# Reading an antibody interface on a response regulator

The target is a response regulator from Methylobacterium, possibly just one domain of it.

Target sequence: MEPSSPITTYRCICESVSHPEPCALVVDDDGLIRMDAMDILQDAGFRTFEASDGDKAMTLLAREHAVIVLLFTDVQMPGTRNGFAVARETASRWPHIAIVVASGHVRPEPGEMPEVARFIGKPFTSDMVHDHLRDILPDGRKPAPLRNREQAGSAP

Its site combines loops rich in proline and other nonpolar residues with neighbouring strands and helices bearing charged side chains. The binder is an antibody Fv.

Starting design: VH: EVKLEESGGGLVQPGGSMKLSCVASGFRFEYLVMNWVRQSPEKGLEWVAEILNIDQGYGTHYAESVKGRFTISRDDSKSSVYLQMNNLRPEDTGIYYCTRKVLYILDYWGQGTLVTVSA VL: DIVLTQSPASLAVSLGQRATISCRASESLLKNNYAFLNWFQQKPGQPPKLLIYSASWLDSGVPARFSGSGSGTDFSLNIHPMEEDDIAMYFCQQSFQLPLTFGGGTKLEIK

Structure prediction before any mutation:
Amino acid sequence: MEPSSPITTYRCICESVSHPEPCALVVDDDGLIRMDAMDILQDAGFRTFEASDGDKAMTLLAREHAVIVLLFTDVQMPGTRNGFAVARETASRWPHIAIVVASGHVRPEPGEMPEVARFIGKPFTSDMVHDHLRDILPDGRKPAPLRNREQAGSAP
Amino acid sequence: EVKLEESGGGLVQPGGSMKLSCVASGFRFEYLVMNWVRQSPEKGLEWVAEILNIDQGYGTHYAESVKGRFTISRDDSKSSVYLQMNNLRPEDTGIYYCTRKVLYILDYWGQGTLVTVSA
Amino acid sequence: DIVLTQSPASLAVSLGQRATISCRASESLLKNNYAFLNWFQQKPGQPPKLLIYSASWLDSGVPARFSGSGSGTDFSLNIHPMEEDDIAMYFCQQSFQLPLTFGGGTKLEIK
């Protein structure tokens, strides 16, 4: 039993106060793919929101945009908005949100998605997604596991 | 670790040409927007050009002062960005930095390469 | 082009005291309540180093004694307490639109 000290139990909390825990939104109409993407992002240190289509995604973004730093969306979804439309609206309205668009079928044509958005091909792995996220988020908006590959591997 | 290293600077006469290179490592270069920024005592820091990533078709943008004279390009297989500078003028003198842009932020910069345009 | 005007051009501050640097933009840098104003530190012989993005968000590894504030056209960088390591040039920079533009810089020294 180590000597109990309130300071020992709070040492990570001081760093967390300077960098609020980042939230990500996953948008995919396939529930299994959506859950898999959420697990990958949770392993990277994000808290997650989810939406099953683009219209629900936009409603959630309008409410929660202040805490969301990452949008991870599929392209082909039923309804009035596909993933490119969600990406364009998000970039226009909330420019602090990093955007990943995932698809197995279609690479974007120039101008189809916002310039700040990143395209990732399906199928994707945990490592592939994490590596892309290290590149597209400013360090201050990364969860702790992504800010340094060594820190990510050794962090509790 | 992200690293950017510029090269190719030196002394050149007005009207001359020069090509700068920047070699990158520590990130997936083909997915990042790359920029050139220069610095001189007279004008301070001045954005020069940018080249977008593969997903944006490698689109380019230029400062008005260099448009038509400078060409930014990249070779993703070599993790390199280039600045071809033609019809150089004394006001182009400065330290040229290679920098990457993430979500509207110039987050990592190289050490710079000095370009001197003088008779 | 968006012009960024920094003041003062030079500032001497005693160790432990507060340094305040101002940046004024010729146009609003807000898009839907998010500011496109960044702050850089540059020490002699080195490239600019990112300190703060989006007006008030510290980059990773930047000491908490740095802070940024402001909105619209008026922005400030604060350093408190001032330390010897903070002797440098400081630049504001806007990413609201092309061309990207920088302030003229502020030289910070120990009094």

Nothing here is measured: every structure and outcome is predicted. Numbering is sequential along each chain. Binder residues are marked VH or VL, and all others are the target's. The starting design is the first lead.

## Trial 1

Does VH D55F/Q56R bind less or more avidly than the current lead?

Prediction: Much less avidly.

In CDR-H2, VH D55 forms a salt bridge with R107, and VH Q56 hydrogen-bonds to the M113 and P114 backbone. The variant has no reliable pose, and neither replacement can be singled out.

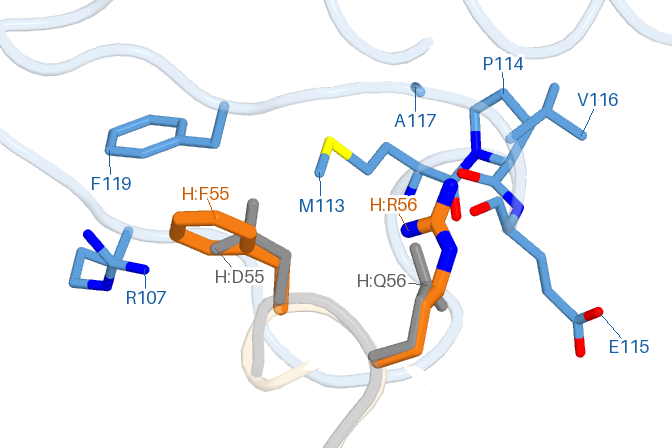
VH D55F/Q56R overlaid on the earlier pose near R107, M113 and E115, with old side chains gray, new ones orange and target residues blue. In every panel, a dashed line is a polar contact in that particular model; the text follows the consensus of the predictions, so the two can differ.

## Trial 2

Does VL N32I/F36Y lose or gain affinity?

Prediction: It loses affinity.

In CDR-L1, VL N32 hydrogen-bonds to the R93 backbone, while VL F36 rests on P95. Isoleucine cannot make that side-chain bond, but with paired replacements and an uncertain pose, the cause stays open.

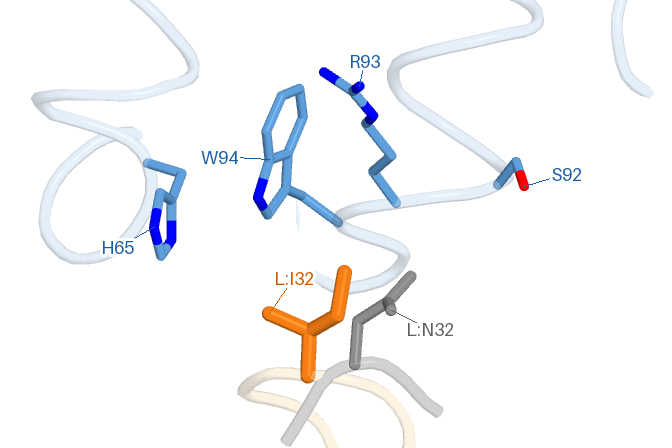
VL N32I near S92, R93 and W94.

## Trial 3

Would you expect VH Y104K to destabilise the complex?

Prediction: Yes, greatly.

The CDR-H3 tyrosine lies against P95 and V116. No dependable pose emerges for lysine, whose flexible, charged side chain probably suits this nonpolar patch poorly.

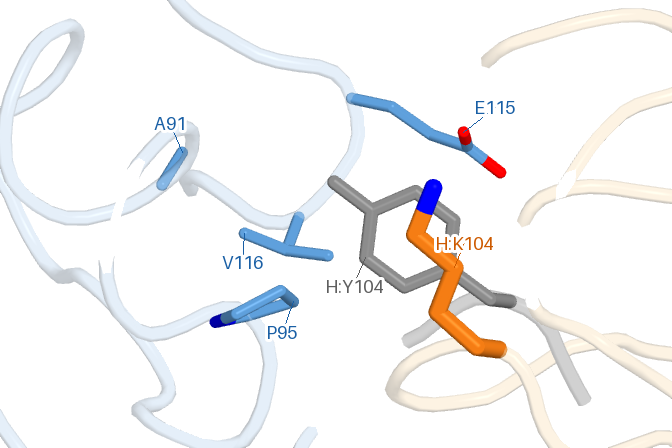
VH Y104K beside P95 and V116.

## Trial 4

Is binding weaker or stronger with VH Q56R/V102I?

Prediction: Weaker.

Besides replacing the backbone-binding glutamine, this enlarges VH V102, which nestles against I136, L137 and P138 from CDR-H3. The new pose is unresolved. Arginine at VH 56 recurs from trial 1, making it a suspect, though never tested alone.

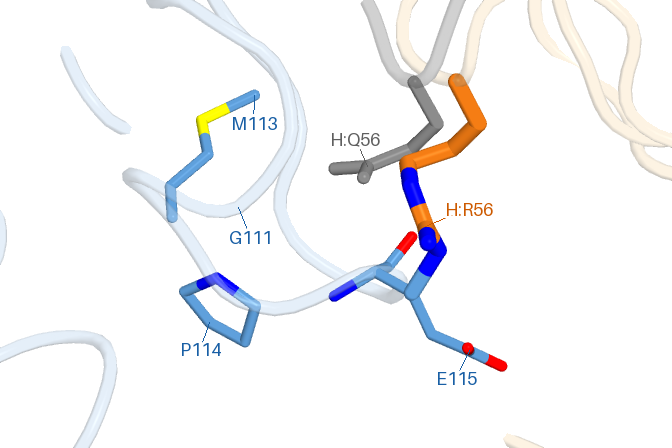
VH Q56R near M113, P114 and E115.

## Trial 5

Does VL F36Y alone lower or raise affinity?

Prediction: It lowers affinity.

The variant cannot be placed confidently, but the added hydroxyl is enough to do harm. It may crowd the contact with P95 or lack a polar partner. This could also account for trial 2.

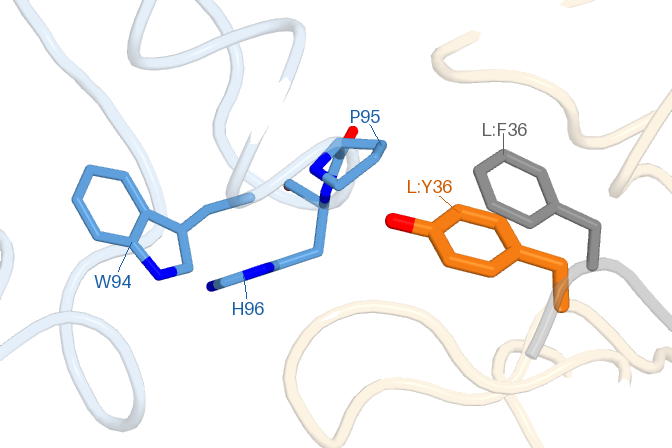
VL F36Y beside W94, P95 and H96.

## Trial 6

Should VH D55Y/VL Y34L destabilise the complex?

Prediction: Yes, severely.

VL Y34, in CDR-L1, covers P95 and H96 and hydrogen-bonds to H65. Its ring and hydroxyl disappear along with the VH D55 charge. Without a trustworthy pose, their effects cannot be separated.

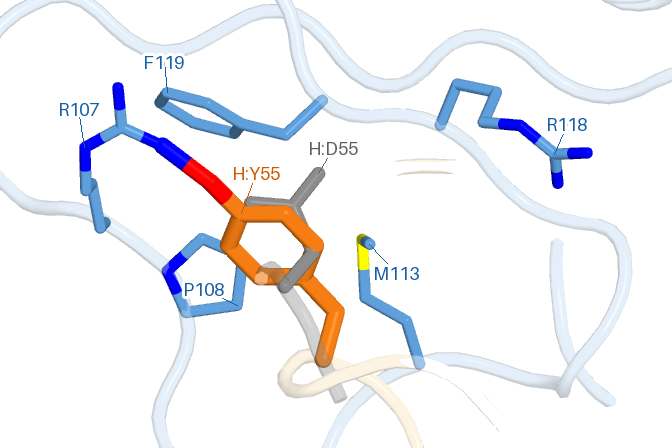
VH D55Y near R107, P108, M113 and F119.

## Trial 7

Does VH I54L bind less or more avidly?

Prediction: About equally avidly.

Either side chain only grazes R107 from CDR-H2, so the swap probably matters little, even though VH R28 loses touch with H132. The starting design remains the current lead.

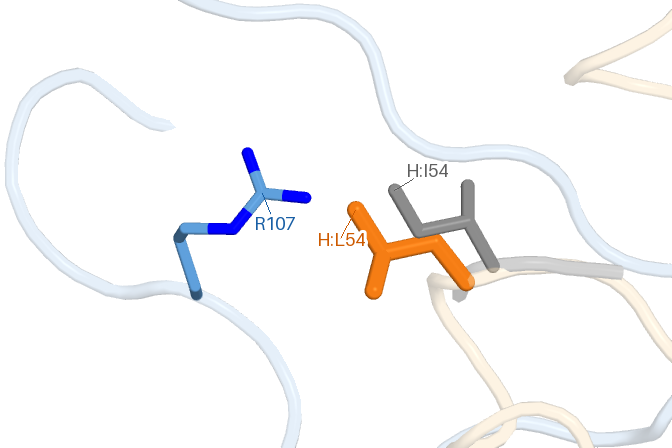
VH I54L near R107.

## Trial 8

Is affinity lost or gained with VH R28H?

Prediction: It is gained.

In CDR-H1, arginine leans on H132 and D135. Histidine meets D131 instead and preserves the backbone hydrogen bond to D135, while VH Q56 gains a bond to the G111 backbone. The compact ring may fit this helix better. This variant becomes the current lead.

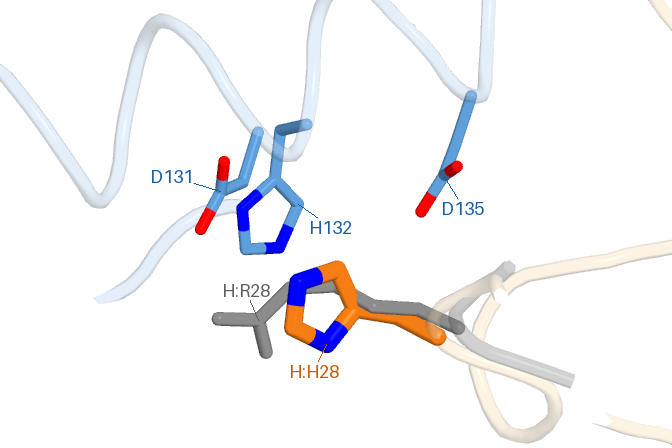
VH R28H alongside D131, H132 and D135.

## Trial 9

Would VL K31Q/D59E make the complex less stable?

Prediction: No, it is likely stabilised.

VL 31, in CDR-L1, still touches P95 and bonds to the S92 backbone. VL 59, in CDR-L2, remains an acid near the acidic D139. These unchanged contacts do not explain the gain. Both replacements are carried forward.

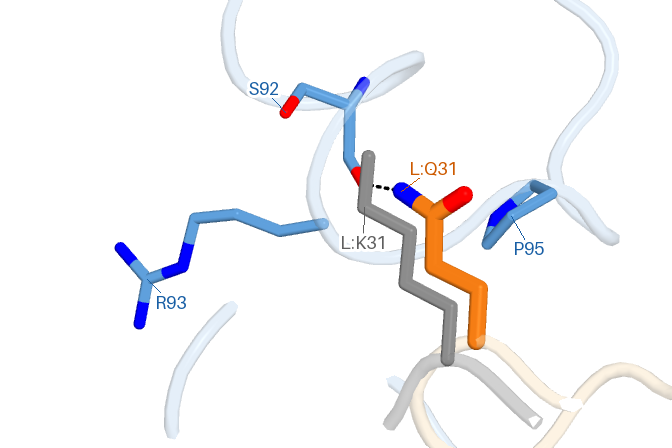
VL K31Q near S92, R93 and P95.

## Trial 10

Does VL Y53F weaken or strengthen binding?

Prediction: It strengthens binding.

This framework ring sits against P138 and R141, and without its hydroxyl also reaches G140, suggesting a snugger fit. Elsewhere, VH Y31 loses a hydrogen bond to H132 but gains contact with R118, and VH L32 meets D135. The replacement joins the current lead.

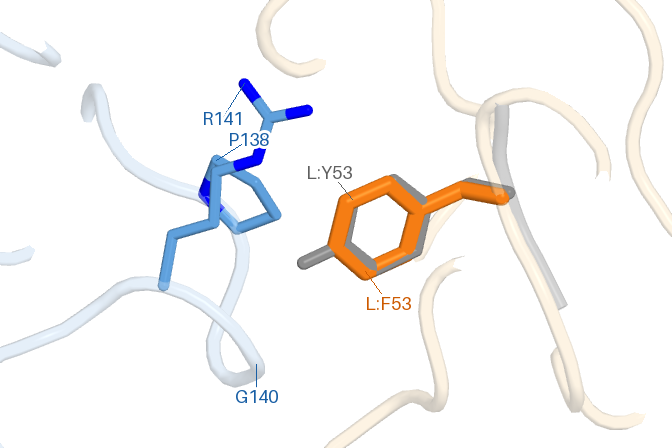
VL Y53F against P138, G140 and R141.

## Trial 11

Does VH L32Y lose or gain affinity?

Prediction: It loses a great deal.

The CDR-H1 leucine simply touches D135, whereas tyrosine also hydrogen-bonds to its side chain and backbone. VH H28 trades its backbone bond to D135 for a side-chain one. The added bonds do not explain the loss; the ring may be too bulky.

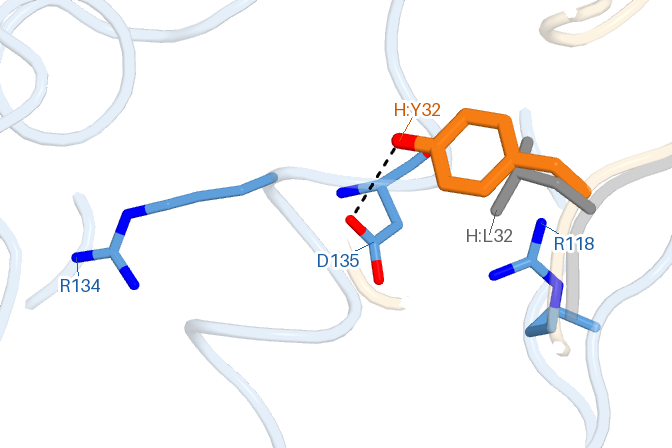
VH L32Y near R118, R134 and D135.

## Trial 12

Would you expect VH D55R/VL Y34L to destabilise the complex?

Prediction: Yes, markedly.

No convincing pose is found. Arginine could repel R107, the aspartate's partner, while leucine again removes the ring from P95 and H96. Either could be responsible.

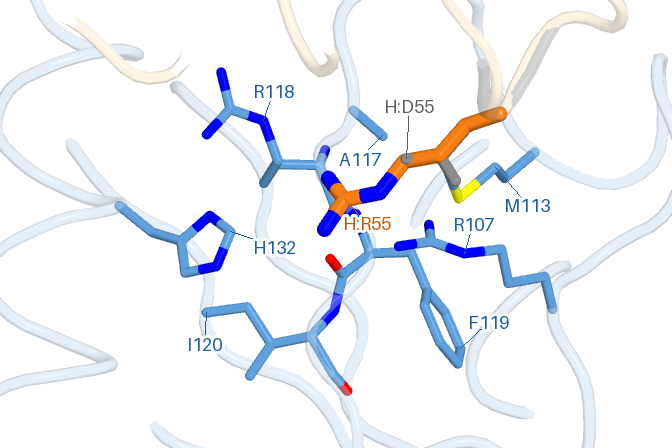
VH D55R overlaid on the earlier pose near R107, M113 and F119.

## Trial 13

Does VH V33T/D55Y bind less or more avidly?

Prediction: More avidly.

In CDR-H1, valine has no stable target contact, but threonine hydrogen-bonds to E115. Tyrosine gives up the R107 salt bridge, spreads over P108, M113 and F119, and forms a backbone-to-backbone bond with G111. Both replacements are kept, and neither earns sole credit.

The salt bridge thus appears dispensable here. That points toward VL Y34L as the problem in trial 6, although the surrounding sequence differs.

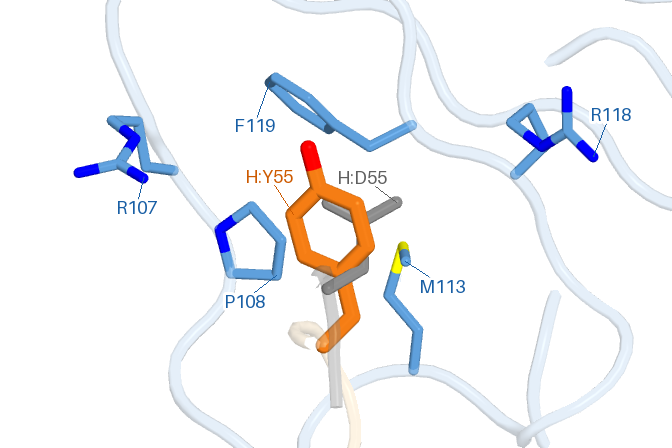
VH D55Y among R107, P108, M113 and F119.

## Trial 14

Does VH Y31F lower or raise affinity?

Prediction: Neither, to any clear extent.

Both rings contact R118 and H132 from CDR-H1, so the hydroxyl seems to add little. The current lead keeps tyrosine.

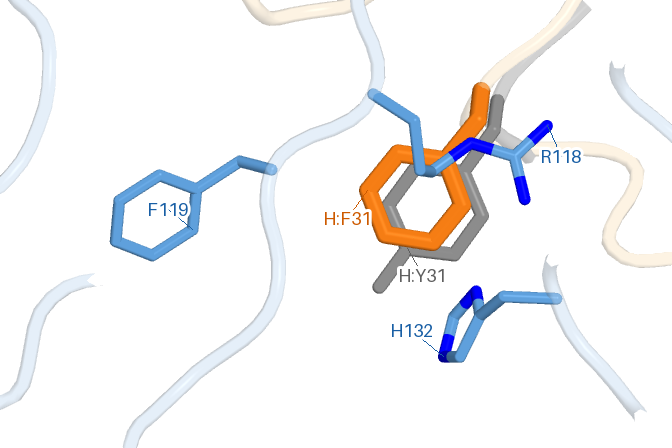
VH Y31F beside R118 and H132.

## Trial 15

Is VL S56I likely to destabilise the complex?

Prediction: No, stability stays about the same.

The CDR-L2 serine makes no lasting target contact. Isoleucine reaches C14, but this peripheral touch apparently offers little, and serine stays.

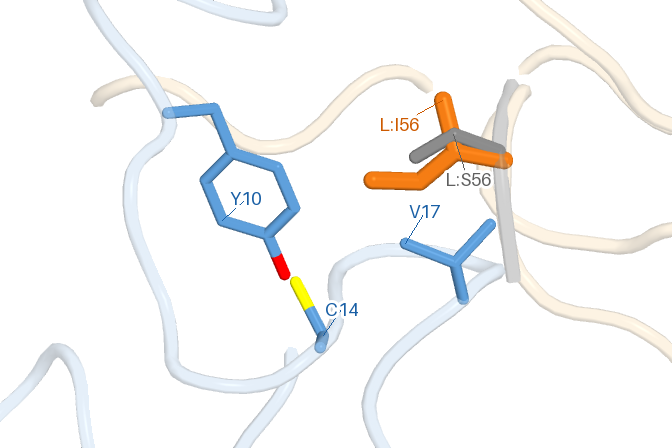
VL S56I near Y10, C14 and V17.

## Trial 16

Is binding weaker or stronger with VH L32F/VL F53Y?

Prediction: Much weaker.

At VH 32, phenylalanine presses on D135 where leucine now only brushes it. The restored VL tyrosine no longer reaches G140. In CDR-H3, VH V102 loses L137 and VH L103 loses V116. Trials 10 and 11 suggest that both replacements could contribute.

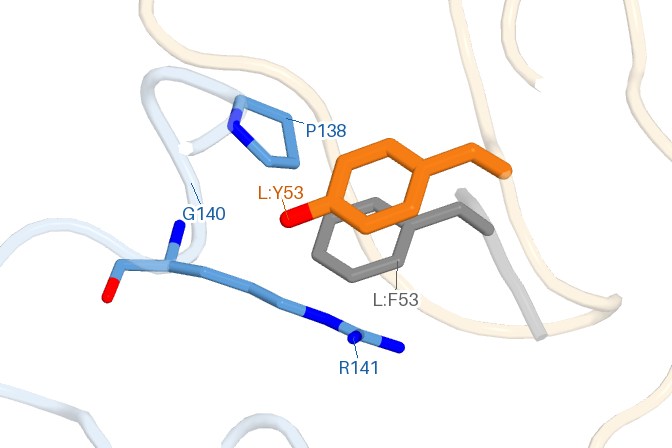
VL F53Y beside P138, G140 and R141.

## What this target wants

The best design comes from trial 13 and carries VH R28H/V33T/D55Y and VL K31Q/Y53F/D59E. It is predicted to bind far better than the starting design, with a confidently modelled interface.

Final design: VH: EVKLEESGGGLVQPGGSMKLSCVASGFHFEYLTMNWVRQSPEKGLEWVAEILNIYQGYGTHYAESVKGRFTISRDDSKSSVYLQMNNLRPEDTGIYYCTRKVLYILDYWGQGTLVTVSA VL: DIVLTQSPASLAVSLGQRATISCRASESLLQNNYAFLNWFQQKPGQPPKLLIFSASWLESGVPARFSGSGSGTDFSLNIHPMEEDDIAMYFCQQSFQLPLTFGGGTKLEIK

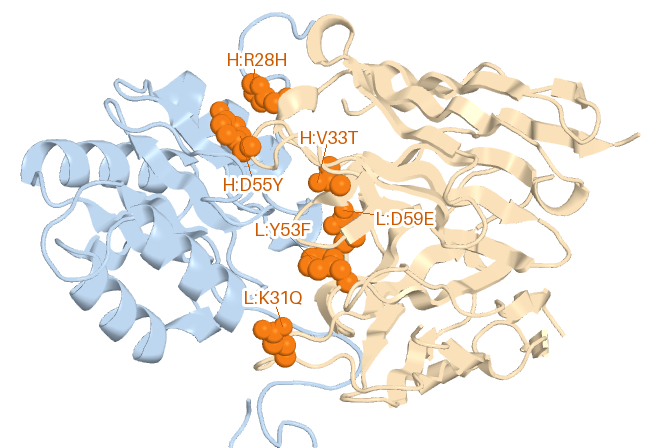
The final complex, with the target pale blue, the binder pale orange and side chains that differ from the start as orange spheres.

The predictions favor nonpolar and aromatic cover for the target's prolines. VH Y104, VL Y34 and VL F36 gather around P95, while VH V102, L103 and I105 and VL F53 surround P138. At VL 36 and 53, phenylalanine is preferred to tyrosine.

Along the D131–D135 helix, they favor histidine at VH 28 and a modest side chain such as leucine at VH 32, with either tested ring acceptable at VH 31. Tyrosine at VH 55, covering P108, M113 and F119, is favored together with threonine at VH 33, which joins VH K101 in engaging E115. Neutral amides at VH 56, VL 31 and VL 32 bond to exposed target backbone, and the VL 31 glutamine is supported only alongside glutamate at VL 59.

The predictions argue against lysine at VH 104, aromatic bulk at VH 32 and added hydroxyls at VL 36 or 53. VH Q56R and VL Y34L also warrant caution, though each is tested only in combination.